# Substitutions at a nanobody interface with ribosomal protein uL22

The target was bacterial large ribosomal subunit protein uL22: MIVVKNNSVSKSARKVRQVSDLIRRKKVEEALRILRFNDKKEISIMLTKLLNSGLQIASDSEKYDLDNLIVETIEVNEGPTLKRIQPRAQGRAFRIRKRTSYVTVALKEA

The starting nanobody, numbered sequentially along its chain, was: DVQLVESGGGLVQPGGSLRLSCAASESLVRIHSMAWYRQGPGEQRELVAVILTLGNPLYADSVKGRFTISRDNAKNMVYLLMSNLRPEDTAVYYCNRSRRGPWGQGTQVTVSS

Modelled complex:
């Protein structure tokens, strides 16, 4: 089993799950195809890079049939919420919240 | 039976280019991921590049940006375009599907000044 992680995702877990749910349990090559044509491009590019990292690990190990790798699990957990203060005209400050996510993908040979 | 014939190797100066070709049986290229491997003198065989059945490429770090793998399913061919060649790229290059033997004779690439 191959595990890859991205703990620096600048999207909410809810938004990431909208895309990750489409590729869970798919063959990796099918998942890459789904991501290529998905409308949520930033999340799709991030997930594509994560899958490609997993494929690279599998390929380098020479232990896996790449044609039969599946996305066994995708875990999307809330990361820290970054709180920023942005100055505005009239001396008032506004609070900005930036949600983040931790994404973990496990690949398995079917 | 699976038949794989590598060609296109040769002697080239550093910075030069070569295109390797792999002729495969009719059913192999269309339905399997295909890969190029290489084995240098006294070294173990290492993976160079993979092309998945839908055309997505993967590369070893040592060749990223210099090598391009491609396939032509109509001709049952896999190619490796090698650019900006270095002496450490000297090896016998083999085409195969991922994780599978048997291996062909390969094609020798020699990069020397």
């Amino acid at each position: 089993m191959i595990v890859v992680k991205n703990n620096s995702v600048s999207k909410s877990a809810r938004k990431v799950r909208q895309v990750s749910d489409l590729i869970r349990r798919k063959k990796v090559e099918e998942a890459l195809r789904i991501l290529r044509f998905n409308d949520k491009k930033e999340i799709s590019i991030m997930l594509t890079k994560l899958l490609n990292s997993g494929l690279q690990i599998a390929s380098d190990s020479e232990k896996y049939d790449l044609d039969n790798l599946i996305v066994e699990t995708i875990e999307v957990n809330e990361g820290p919420t970054l709180k920023r203060i942005q100055p505005r005209a009239q001396g008032r400050a506004f609070r900005i919240r930036k949600r983040t996510s931790y994404v973990t993908v496990a690949l398995k040979e079917a | 039976d699976v038949q794989l014939v590598e060609s296109g190797g040769g002697l080239v100066q550093p910075g030069g280019s070569l295109r390797l070709s792999c002729a495969a049986s009719e059913s192999l290229v269309r339905i399997h991921s295909m890969a190029w491997y290489r084995q240098g003198p006294g070294e173990q065989r290492e993976l160079v590049a993979v092309i998945l059945t839908l055309g997505n490429p993967l590369y070893a770090d040592s060749v990223k940006g210099r090598f391009t793998i491609s396939r032509d399913n109509a001709k049952n061919m896999v190619y490796l375009l090698m650019s900006n060649l270095r002496p450490e790229d000297t090896a016998v290059y083999y085409c195969n599907r991922s994780r599978r033997g048997p291996w062909g004779q390969g094609t020798q690439v020699t990069v020397s000044s």

None of these binders was made or assayed, and all structures and binding effects were computed.

## CDR contacts with the target's helices and loop

Step 1 combined S33G and L54F. Binder S33 had hydrogen-bonded to target D67, while binder L54 had lain against target E29 and R33, with a backbone hydrogen bond to E29. With both adopted, the target was predicted to be held far more weakly, so the starting sequence remained the working design. No reliable pose emerged, although losing the serine hydroxyl may have loosened the hold on D67.

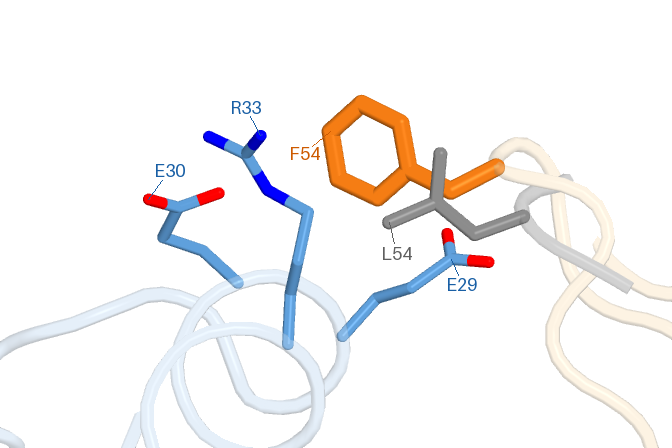
L54F near target E29, E30 and R33, with the old side chain gray, the new one orange and target residues blue. In every panel, a dashed line is a polar contact in that particular model; the description keeps to bonds found in a majority of the models.

Step 2 introduced L58M and R99F, replacing side chains that rested on target L55 and E62, respectively. The modelled interface was worse than the working design's. The variant could not be placed confidently, but phenylalanine plausibly suited this acidic loop less than arginine.

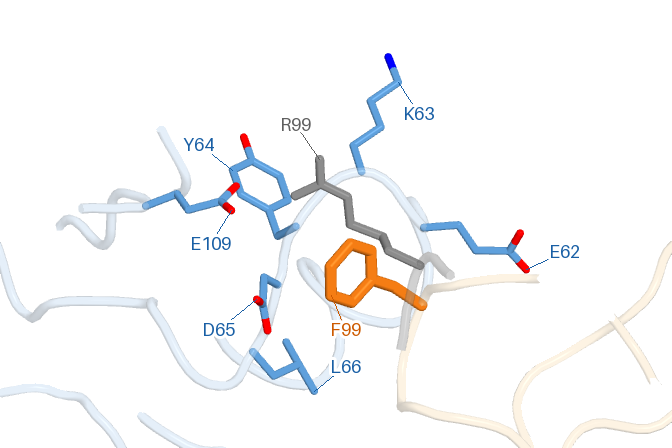
R99F beside the target segment from E62 to L66.

Step 3 paired T53Y with N56D. Binder T53 had hydrogen-bonded to target E29, and binder N56 had grazed target L32 and R36. Predicted binding came out weaker. The pose was uncertain, leaving repulsion between aspartate and E29 as only one possible cause.

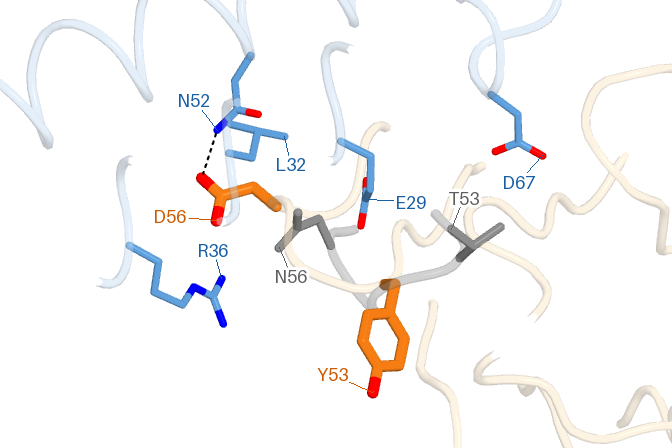
T53Y and N56D among target E29, L32, R36, N52 and D67.

Step 4 made L52F, where leucine had contacted target E29 and L66, and Y59P, where a backbone hydrogen bond had reached target Q56. The computed outcome was a decline. New contacts were unresolved; proline lacks an amide hydrogen and may have disturbed the backbone bond.

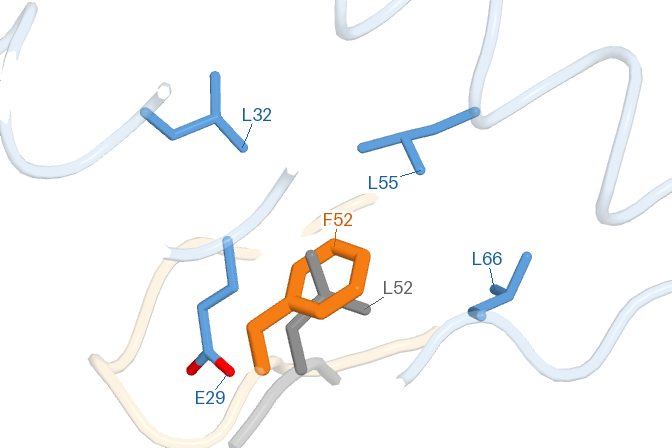
L52F near target E29, L32, L55 and L66.

## Binder position 58 and target L55

Step 5 combined L58H and S98G. The leucine had packed against target L55, and the serine had brushed target Y64 and L66. Were the pair adopted, a weaker hold on the target was expected. No dependable pose was found, but polar histidine was plausibly a poorer partner for L55.

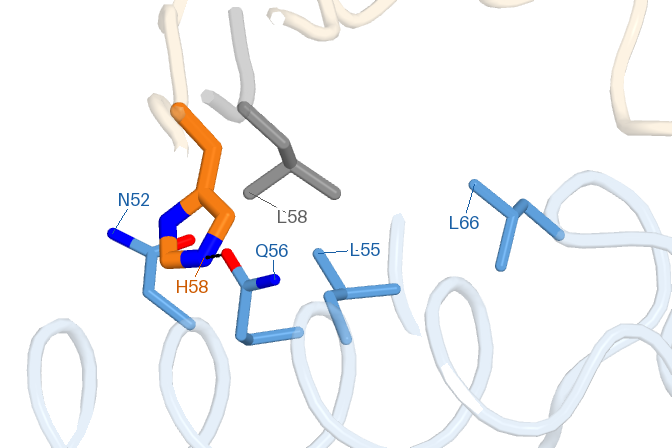
L58H near target N52, L55, Q56 and L66.

Step 6 introduced L58Y and Y59S, at the contact with target L55 and the backbone bond to target Q56. The interface was predicted to be worse. Its geometry was unclear, though tyrosine may have been too bulky for leucine's place.

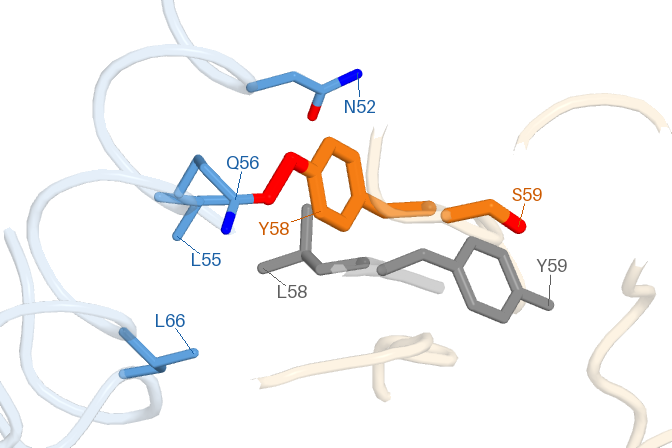
L58Y and Y59S near target N52, L55, Q56 and L66.

Step 7 paired H32Y, at a residue lightly touching target D67, with L58N, at the leucine against target L55. Modelled binding came out weaker. Without a trustworthy pose, lost hydrophobic contact was only a tentative explanation.

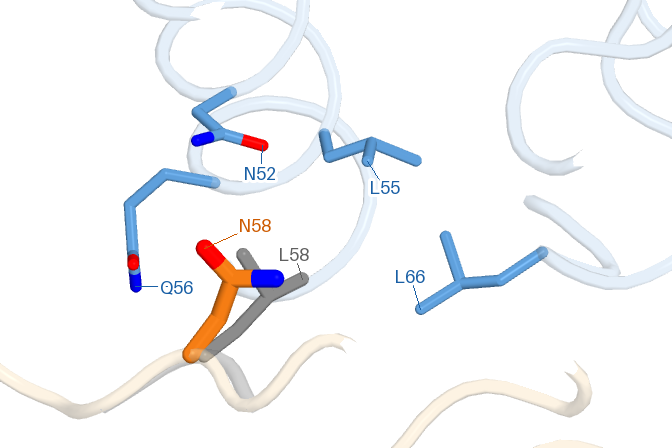
L58N laid onto the earlier design's pose, near target N52, L55, Q56 and L66.

Step 8 made L54G and L58N, removing one leucine from target E29 and R33 and another from target L55. The predicted result was a decline, leaving the working design unchanged. The variant had no settled placement, perhaps because two packing surfaces were removed together.

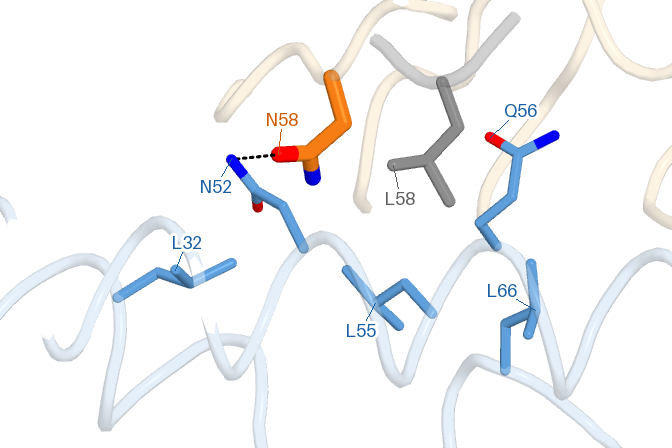
L58N among target L32, N52, L55, Q56 and L66.

## The helical face and target L66 and D67

Step 9 combined S33T and N56W. The serine had hydrogen-bonded to target D67, and the asparagine had scarcely reached target L32 and R36. With both adopted, the target was predicted to be held far more tightly, and this became the working design.

Binder T33 kept the D67 bonds and added packing on target L66. Binder W56 lay against target L32, T48 and N52 and hydrogen-bonded to N52. Elsewhere, binder L52 gained contact with target L55, while binder V50 drew away from L66. Threonine's extra methyl and the broad indole probably covered more surface without sacrificing polar bonds, though their contributions were not separated.

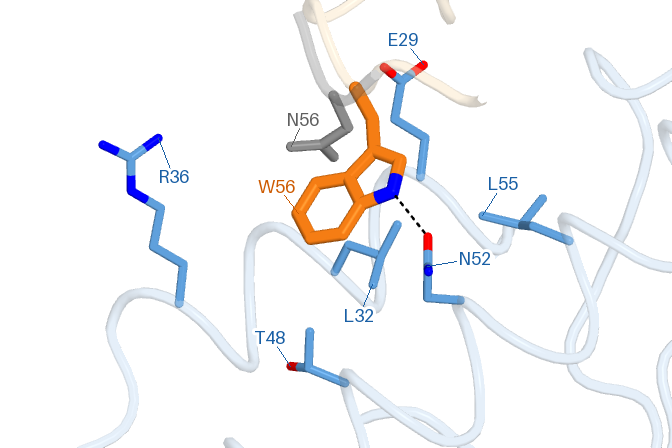
N56W among target E29, L32, R36, T48, N52 and L55.

Step 10 introduced T33N and L58V. The threonine had engaged target L66 and D67, and the leucine target L55. The computed interface was far worse than the working design's. No credible pose remained; asparagine may have fitted the loop poorly, or valine may have been too short to reach L55.

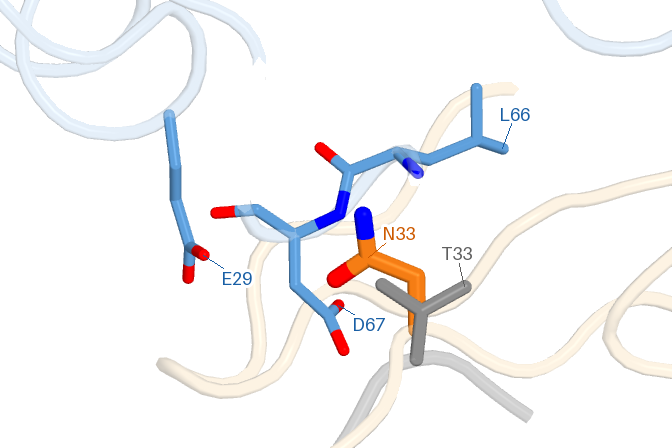
T33N near target E29, L66 and D67.

Step 11 paired V50T with Y59F. The valine had only skimmed target S59 and L66, and the tyrosine had made a backbone bond to target Q56. Predicted binding came out stronger, and both substitutions were carried forward.

Binder T50 now hydrogen-bonded to target S59, binder F59 retained the backbone bond, and binder L58 gained packing against Q56. Threonine resembles valine in shape, so it plausibly added a polar partner with little disruption, while the tyrosine hydroxyl appeared dispensable.

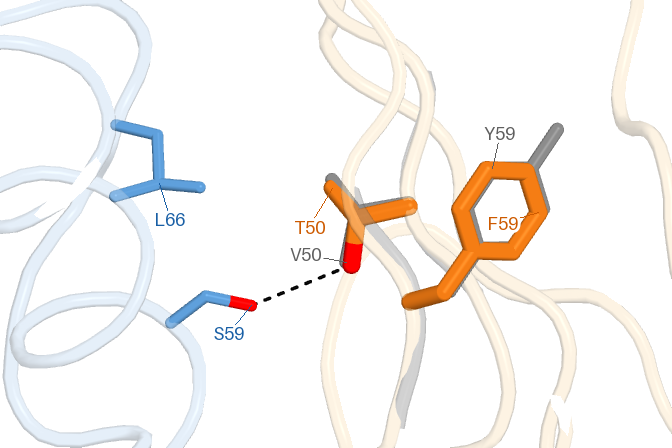
V50T and Y59F with target S59 and L66.

## The CDR2 turn around target E29

Step 12 made T53I and W56E. The threonine had formed a backbone bond to target E29, and the tryptophan had covered target L32, T48 and N52. The modelled outcome was a large decline. Contacts could not be assigned, but exchanging the indole for a negative charge near E29 was a likely cost.

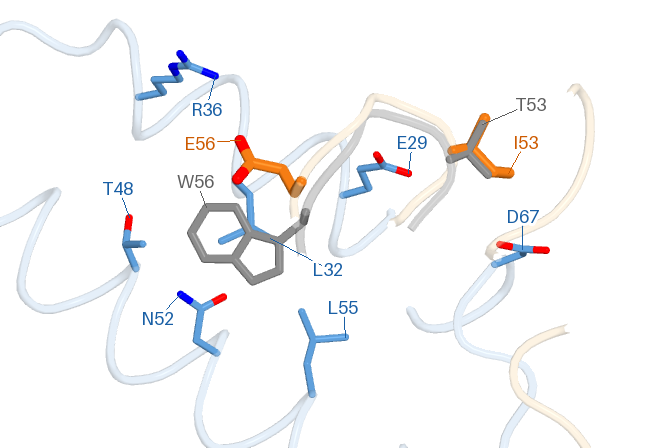
W56E and T53I with target E29, L32, T48, N52 and D67.

Step 13 combined T53Y, at that backbone bond to target E29, with G55H, where glycine had made glancing contact with E29. Were they adopted, the target was expected to be held more weakly. Binder Y53 kept the bond and H55 remained marginal, so the contacts did not explain the loss.

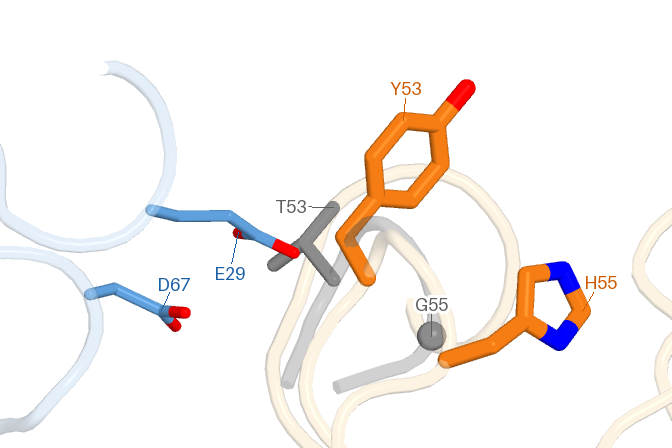
T53Y and G55H near target E29 and D67.

Step 14 introduced I31T and L54P. The isoleucine had grazed target D67, while the leucine had both packed against target E29 and formed a backbone bond to it. The predicted interface was far worse.

Binder T31 had no stable contact, and P54 kept the packing but lost the bond. Binder L52 lost its packing on E29, T53 its backbone bond there, and H32 a hydrogen bond to target D67, although framework L47 gained contact with target S59. Proline's missing amide hydrogen may have upset the turn's grip on E29.

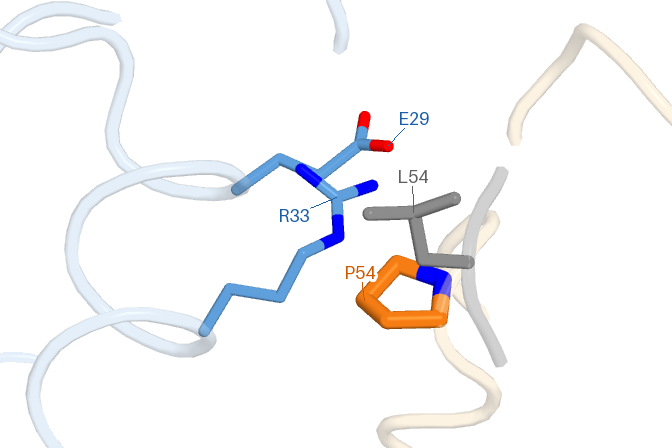
L54P near target E29 and R33.

Step 15 paired T53P with F59L, at residues making backbone bonds to target E29 and Q56, respectively. Computed binding came out stronger, and both entered the working design.

Binder P53 gave up its bond and only brushed target E29 and D67, but binder W56 gained packing and a backbone bond with E29. Binder L59 preserved the Q56 bond. Proline here may have shaped the turn so that neighbouring residues met E29 better, although the leucine could also have contributed.

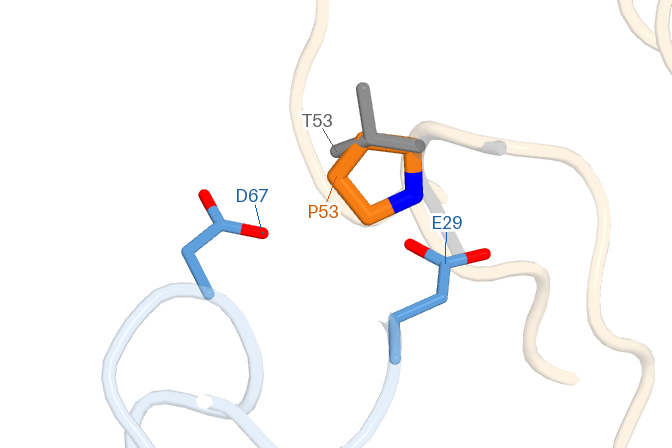
T53P near target E29 and D67.

Step 16 made P53L and L54F. The proline had lightly touched target E29 and D67, and the leucine had supplied packing and a backbone bond to E29. The predicted outcome was a decline, and neither was retained.

Binder L53 regained a backbone bond to E29, and F54 added contact with target R33, but binder W56 no longer packed on E29. The added contacts may not have compensated for a less favourably shaped turn.

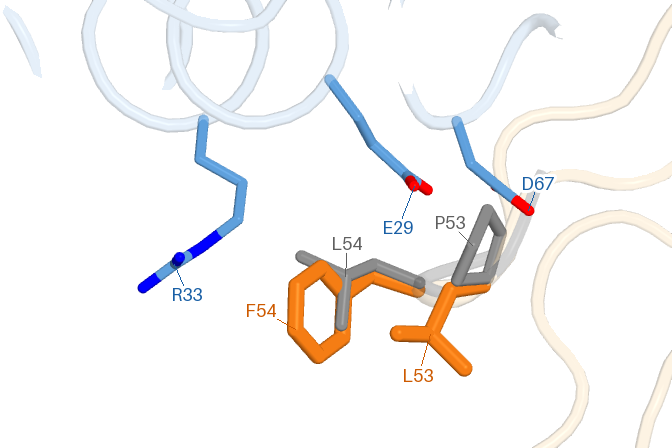
L54F and P53L near target E29, R33 and D67.

## The assembled interface

The best design came from step 15. It carried S33T, V50T, T53P, N56W and Y59L relative to the starting nanobody and was predicted to bind far better, with a confidently modelled interface.

Its sequence was: DVQLVESGGGLVQPGGSLRLSCAASESLVRIHTMAWYRQGPGEQRELVATILPLGWPLLADSVKGRFTISRDNAKNMVYLLMSNLRPEDTAVYYCNRSRRGPWGQGTQVTVSS

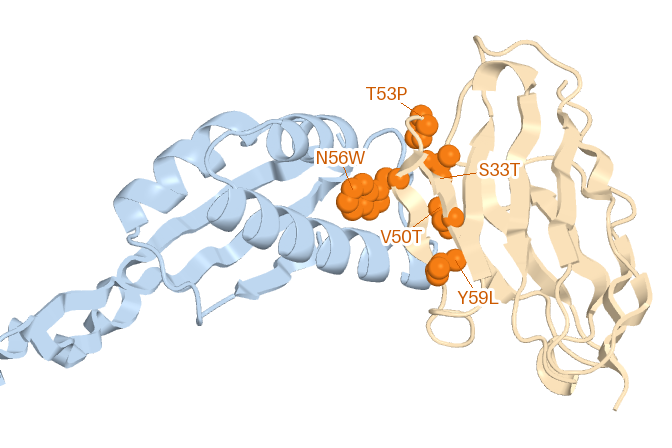
The final complex, with the target pale blue, the binder pale orange and side chains differing from the start as orange spheres.

Against the target's helices, the predictions favoured a large aromatic at binder position 56, with tryptophan covering target L32, T48 and N52, and leucines at binder 52 and 58 against target L55. Target E29 took backbone hydrogen bonds from binder residues 54 to 56, following a proline at 53. Binder position 59 kept its backbone bond to target Q56 as tyrosine, phenylalanine or leucine.

Small hydroxyl-bearing side chains were favoured at binder 33 and 50, where threonines bonded to target D67 and S59. The acidic target loop was also met by binder H32, hydrogen-bonded to D67, and by binder R99 and R100, in salt bridges with target E62 and D65.

The predictions disfavoured variants that replaced binder L54 or L58, put an acid at 56, or placed glycine or asparagine at 33. Because every substitution was made as part of a pair, these single-position preferences remained inferences.